The target is a glutaredoxin-like protein from the fungal order Pleosporales.

Target sequence: MFRATSRLLECQVTFFTRSTCGLCDTAKAVVQNVNKTRPLQYQEINVMEPGQEKWKEVYEFDTPVVHIDKASASETTTSSLKLMHRFKEEEVTKLMDEAERS

The binder is an antibody Fv, starting from: VH: QVQLQQSGPRLVRPSQTLSLTCAISGDSISSSISEWSWIRQSPSRGLEWLGRTYLNGFWSNDYAVSVKSRITVNPDTSRNQFTLQLNSVTPEDTALYYCARHGFRSRSHGEAFDYWGQGTLVTVSS VL: QSALTQPASVSGSPGQSITISCTGTSSDIGRFDFVSWYQQHPDKAPKVLLYEVSKRPSGVSSRFSGSKSGNTASLTISGLQAEDQADYHCSSYTTSLVDVFGGGTKLTVL

Predicted starting complex, target first:
Amino acid sequence: MFRATSRLLECQVTFFTRSTCGLCDTAKAVVQNVNKTRPLQYQEINVMEPGQEKWKEVYEFDTPVVHIDKASASETTTSSLKLMHRFKEEEVTKLMDEAERS
Amino acid sequence: QVQLQQSGPRLVRPSQTLSLTCAISGDSISSSISEWSWIRQSPSRGLEWLGRTYLNGFWSNDYAVSVKSRITVNPDTSRNQFTLQLNSVTPEDTALYYCARHGFRSRSHGEAFDYWGQGTLVTVSS
Amino acid sequence: QSALTQPASVSGSPGQSITISCTGTSSDIGRFDFVSWYQQHPDKAPKVLLYEVSKRPSGVSSRFSGSKSGNTASLTISGLQAEDQADYHCSSYTTSLVDVFGGGTKLTVL
């Protein structure tokens, strides 16, 4: 009923970044601001790090990318709901609503 | 070659709606690396960005605070074009209106308004 | 009033160098390296001259260069020529997730 139940209701949000990404700090702040009022499970993937070759292959030139998955999702995929490049808080919450309905 | 072609009426009466269309060739309005903007120019205010539409998971808009209550920018994917609607115009809305593409950071586009329409001088007068 | 401040006019003689400033805030020019410059001749649409502070699109002369320091970006035109007589506009991305323009600068070549 405590932390596990709360986590099971929170959308999973995966933020794809890289070290030399002029828009990434602004986009991360958007997600962090949403998290202040609507809790989400945040994880971050630097697509340039060793072991992230599958994500580098698809997103190296597109960061920032954010995936939004329902709380019960076992993994994030290229079929996940996503926003790319520039986005705002309203767009993130809209996709979180959509993910909760799926 | 990307080209932006504008159309729409040049005279609008006060309190009416200004409507302009921008047709795109050489690119897709649904491009994930492009945003589609309206910008106007007047002697007193120079270039003034008004708003944009773009596809990012779904169609989104951003509008300048100065016109936010009166502006709508809509995509038309079937015709590969986008429109400006500015409601309740006054003579202060008299300006040369441009549509423009803004590229995202990528190897091929850069962060700029890299293609502009030819401009449409719209006069708001009784 | 323009979000970015440019001088209303500048002038120079053929062969000289001139610099046009564009001053913003820590929420635009001071925050991002997404400054662009546009050249506009009479009765023509603006054309991008520089992007990302200092990068030149293909076909733009190396006489045009850009830089920034703090909240101020600069366009420098070296070896001034008569065809450089035009209006020059700067633009920057902002933390409000929109783009803003300077008021424009009329360059006269004397």

Numbering is sequential along each chain. Binder residues carry VH or VL, and unprefixed residues are the target's.

The site spans a helix bearing L23 and T26 and a stretch running from L83 through the H85–K88 loop to E91 and K94. Initially, R86 forms salt bridges with VH E35, VH E111 and VL D99. All structures and binding outcomes here are computational predictions, not experimental measurements. Each variant is compared with its parent, the best design so far.

## VH F58L and VL L97F

One would expect the VH F58L, VL L97F variant to bind more tightly than the starting design. In CDR-H2, the leucine gives up L83 but stays against E91, K94 and L95. In CDR-L3, the larger phenylalanine keeps K88 and also reaches T26 and V30, plausibly burying more nonpolar surface. VL D99 loses its salt bridge to R86. Both mutations carry forward.

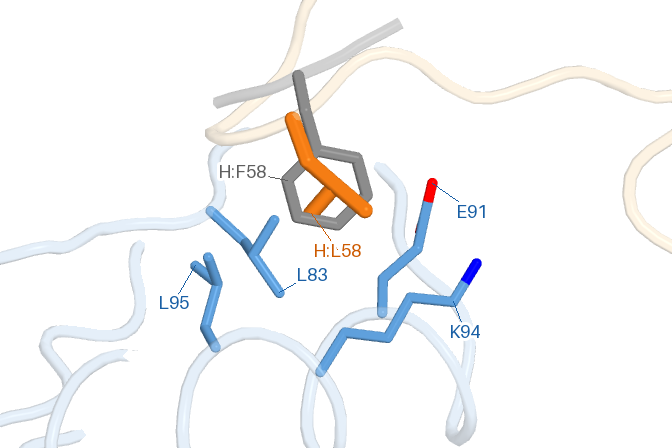
VH F58L beside L83, E91, K94 and L95, with the old side chain gray, the new one orange and target residues blue. Here and below, any dashes link polar atoms that lie close in one sampled model; the text goes by what most predictions agree on, which may be fewer bonds.

## VH F104E and VL F32T

The binder bearing VH F104E and VL F32T is predicted to stick far worse than the parent. The original rings, in CDR-H3 and CDR-L1, rest on H85 and L23 respectively. The variant cannot be placed reliably on the target, so lost aromatic packing is only a possible cause.

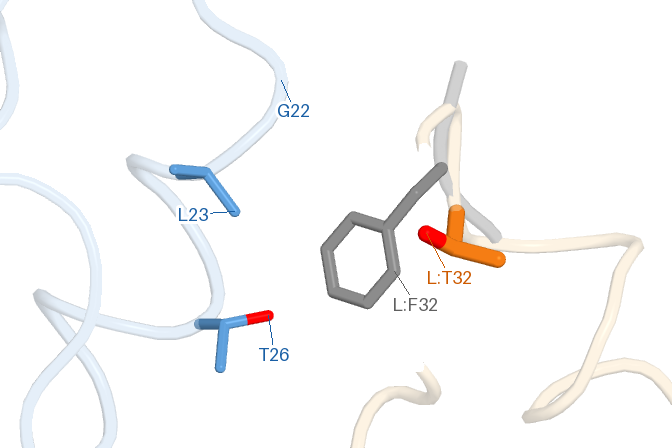
VL F32T with G22, L23 and T26.

## VH L58F

Once VH L58F is made, the modelled grip is looser than the parent's. The restored ring regains L83, but packing is lost between VH S60 and E91 and between VL F97 and T26. This reversal isolates a benefit of leucine, which may let the surrounding loops seat better.

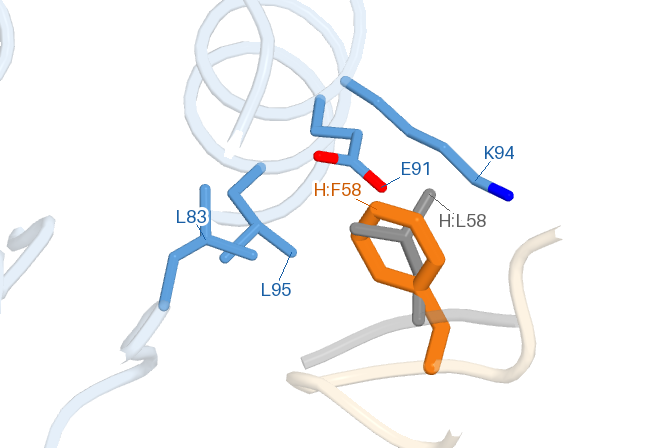
VH L58F with L83, E91, K94 and L95.

## VL F34L

The VL F34L variant is expected to bind more tightly than the parent. Phenylalanine at this CDR-L1 position meets only L23, whereas leucine lies against G22, L23 and T26, suggesting that a branched side chain fits the helix better. The pose shifts, bringing VH H102 onto R86 and VH F104 onto L23, while VH E111 loses its salt bridge to R86. This variant becomes the parent.

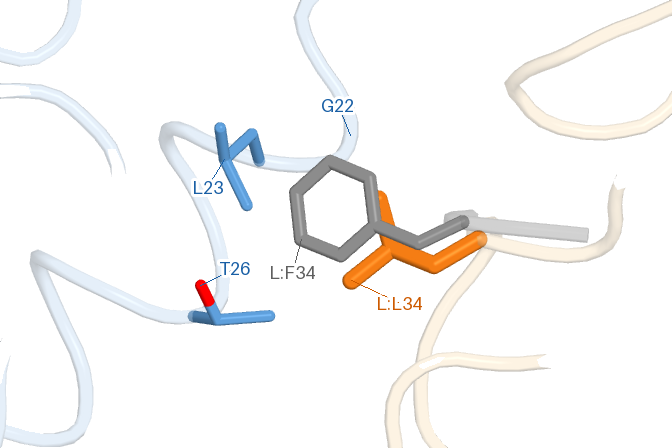
VL F34L with G22, L23 and T26, the old binder superimposed on the new pose.

## VH R52S

With VH R52S, the binder is computed to stick far worse than the parent. The CDR-H2 arginine sits near R86, an apparent charge clash, while serine makes no stable target contact. VH E111 regains its salt bridge, but VH H102 leaves R86, VH F104 leaves L23 and VL F32 leaves D25. The long arginine may help organize the neighboring loops.

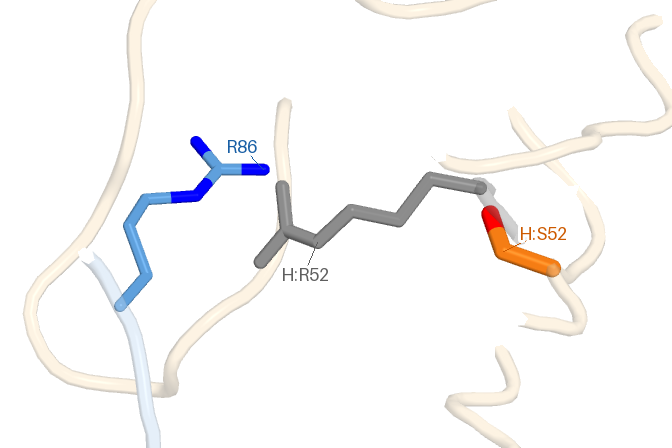
VH R52S beside R86.

## VH R52T and VL F97P

Once VH R52T and VL F97P are made, the predicted grip is far looser than the parent's. No dependable pose emerges. The pair removes both the arginine near R86 and the ring covering V30 and K88. Proline could distort CDR-L3, though the serine variant suggests that losing arginine might be enough.

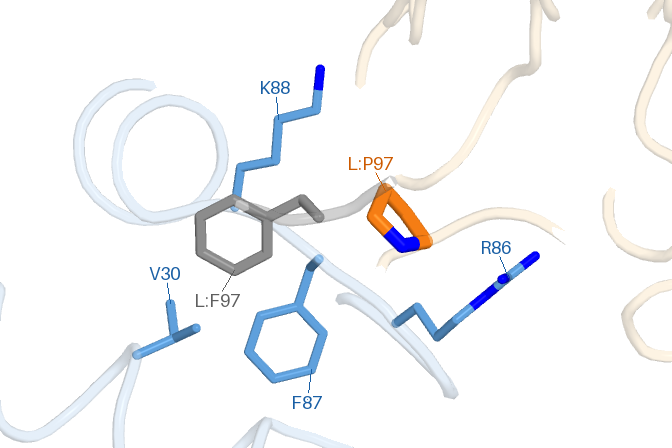
VL F97P with V30, R86, F87 and K88.

## VH N56L and VL F97N

One would expect the VH N56L, VL F97N variant to bind far more weakly than the parent. In CDR-H2, VH N56 touches L83 and hydrogen-bonds to the backbone of M84 and R86, bonds a leucine side chain cannot make. The other mutation replaces the ring on V30 and K88 with a small amide. Either could matter, and the variant's placement is uncertain.

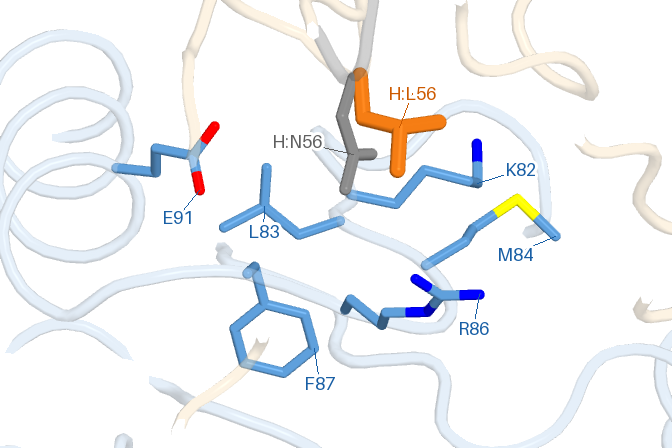
VH N56L with L83, M84, R86 and their neighbors.

## VH S32E and VH F104T

The binder bearing VH S32E and VH F104T is predicted to stick about as well as the parent. The CDR-H1 serine only grazes M84 and H85, and glutamate finds no lasting partner. Threonine merely brushes H85 and R86, where phenylalanine packs against both and L23. The shifted pose may compensate, with VH R105 meeting M84 and VH L58 and VH S60 meeting E91. Neither mutation is kept.

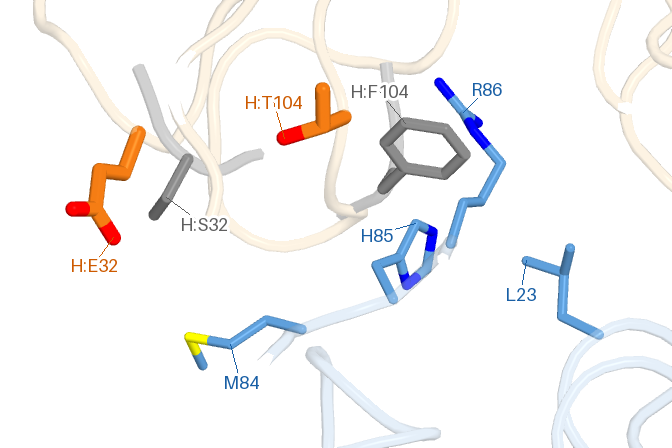
VH F104T and VH S32E with L23, M84, H85 and R86.

## VL Y93F

Once VL Y93F is made, the binder is modelled to grip more loosely than the parent. Both rings contact L23 and R86 from CDR-L3, so direct contacts do not explain the drop. The hydroxyl may help set the pose, which shifts without it, taking VH H102 off R86 and VH F104 off L23.

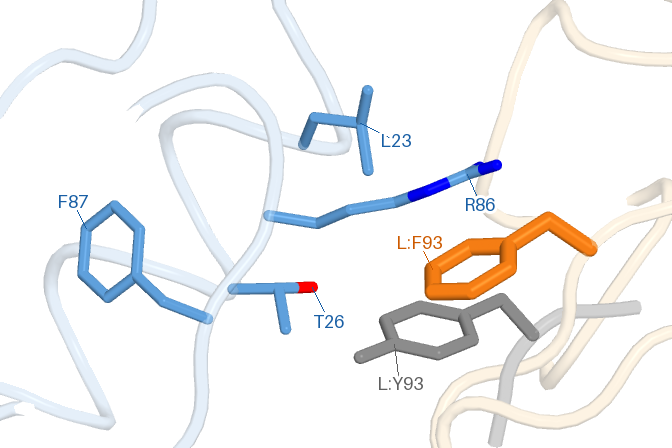
VL Y93F with L23, T26, R86 and F87.

## VH S32L and VH E111R

The VH S32L, VH E111R variant is expected to bind far more weakly than the parent. Leucine loses serine's faint contact with M84 and H85. In CDR-H3, glutamate skims L23 and T63, and arginine only L23. The pose moves, separating VH H102 from R86 and VL L34 from G22. Extra positive charge near R86 is a plausible but unisolated cause.

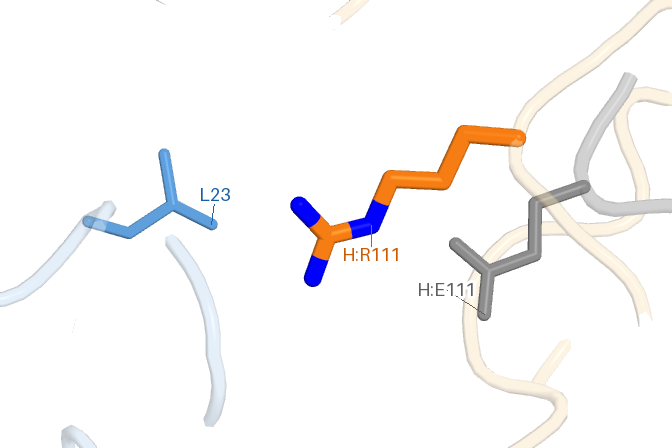
VH E111R beside L23, the old binder superimposed on the new pose.

## VL E52Y and VL F97R

The binder bearing VL E52Y and VL F97R is computed to stick worse than the parent. In CDR-L2, tyrosine still touches G22 but lacks glutamate's hydrogen bonds to the G22 and L23 backbone. Arginine leaves V30, lies along R86, F87 and K88, and bonds to the R86 backbone. The lost bonds and repulsion from R86 may outweigh those gains.

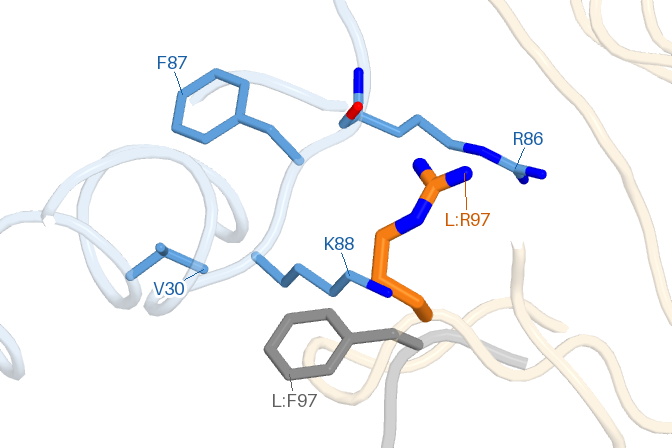
VL F97R with V30, R86, F87 and K88.

## VL L34F and VL F97I

With VL L34F and VL F97I in place, the predicted grip is far looser than the parent's. The first mutation gives up G22 and T26, keeping L23, and the second gives up V30, keeping K88. The pose also shifts. Thinner coverage of the helix is a likely reason, consistent with the earlier preference for VL L34.

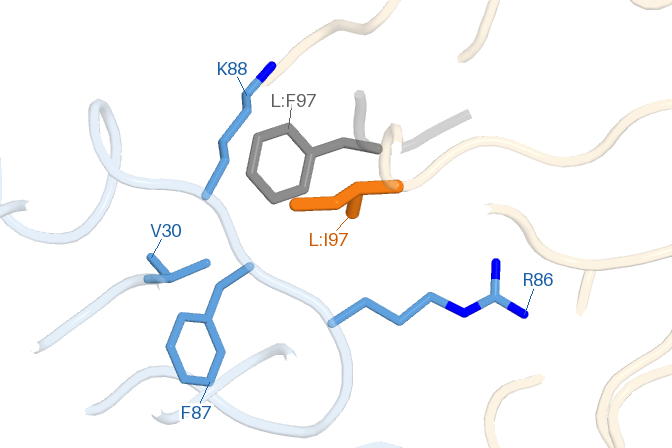
VL F97I with V30, R86, F87 and K88.

## VH E111P and VL Y93F

One would expect the VH E111P, VL Y93F variant to bind far more weakly than the parent. Proline loses glutamate's light touch on L23 and T63, and VL F93 holds R86 but no longer L23. VL Y93F alone costs less, so proline probably adds harm, perhaps by constraining CDR-H3.

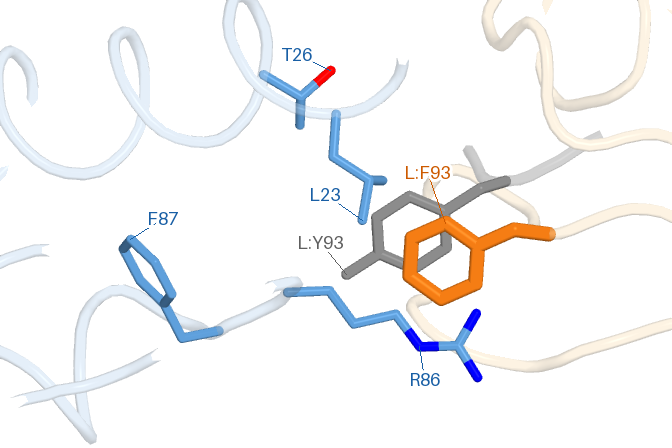
VL Y93F with L23, T26, R86 and F87.

## VH F104N

The binder bearing VH F104N is predicted to stick far worse than the parent. Asparagine keeps none of the ring's packing on L23, H85 and R86, and VH R105 loses a salt bridge to the target's D62. Since threonine is tolerated alongside VH S32E, the problem may be losing the ring without compensating contacts.

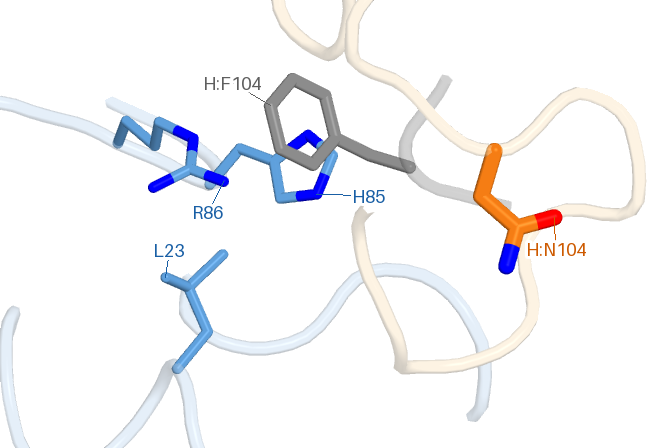
VH F104N with L23, H85 and R86.

## VH H102F

Once VH H102F is made, the modelled grip is tighter than the parent's. Both CDR-H3 side chains lie against R86, but phenylalanine's larger, less polar face may suit the arginine better, possibly through a cation–π interaction. VL Y93 also gains contact with T26. This variant becomes the parent.

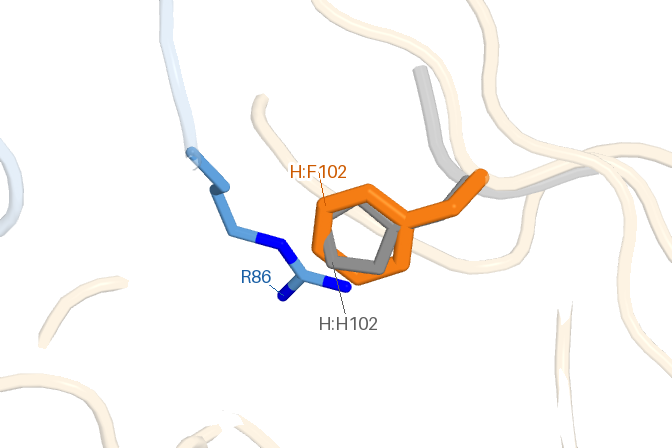
VH H102F beside R86.

## VL Y93W

The VL Y93W variant is expected to bind far more weakly than the parent. Tryptophan meets L23, T26 and R86 just as tyrosine does, but its bulk may disturb other contacts. VL E52 loses its hydrogen bond to G22, VL F32 leaves D25, and VH Y54 no longer packs against E91.

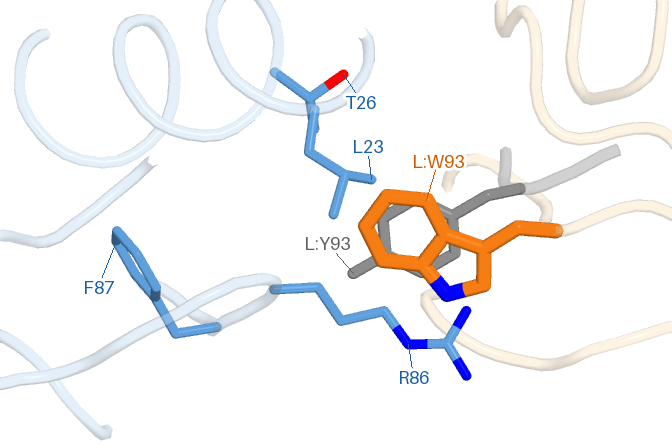
VL Y93W with L23, T26, R86 and F87.

## What the target favors

The best design carries VH F58L, VH H102F, VL F34L and VL L97F. It is predicted to bind far better than the start, with a confidently modelled interface.

Final sequence: VH: QVQLQQSGPRLVRPSQTLSLTCAISGDSISSSISEWSWIRQSPSRGLEWLGRTYLNGLWSNDYAVSVKSRITVNPDTSRNQFTLQLNSVTPEDTALYYCARFGFRSRSHGEAFDYWGQGTLVTVSS VL: QSALTQPASVSGSPGQSITISCTGTSSDIGRFDLVSWYQQHPDKAPKVLLYEVSKRPSGVSSRFSGSKSGNTASLTISGLQAEDQADYHCSSYTTSFVDVFGGGTKLTVL

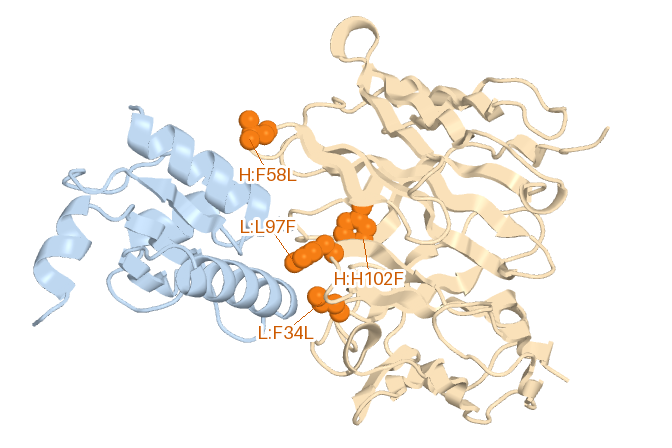
The final complex, with the target pale blue, the binder pale orange and side chains that differ from the start as orange spheres.

The predictions favor surrounding R86 with acids (VH E35, VL D99) and aromatic rings (VH F102, VH F104, VL Y93). Along the G22–V30 helix they favor well-fitted nonpolar side chains: the branched VL L34, with VL F32 and VL F97 covering the following turns. Polar anchors complete the modelled interface. VH N56 and VL E52 bond to target backbone, VH Y54 bonds to E91, VH D62 pairs with K88, and VH R105 pairs with the target's D62.

The predictions disfavor shortening VH R52 despite its apparent charge clash, exchanging VL Y93 for phenylalanine or tryptophan, replacing VH F104 with asparagine, and returning VH L58 or VL L34 to phenylalanine. They also lean against replacing VH N56, VH E111, VL E52 or VL F97, though that evidence comes only from paired mutations.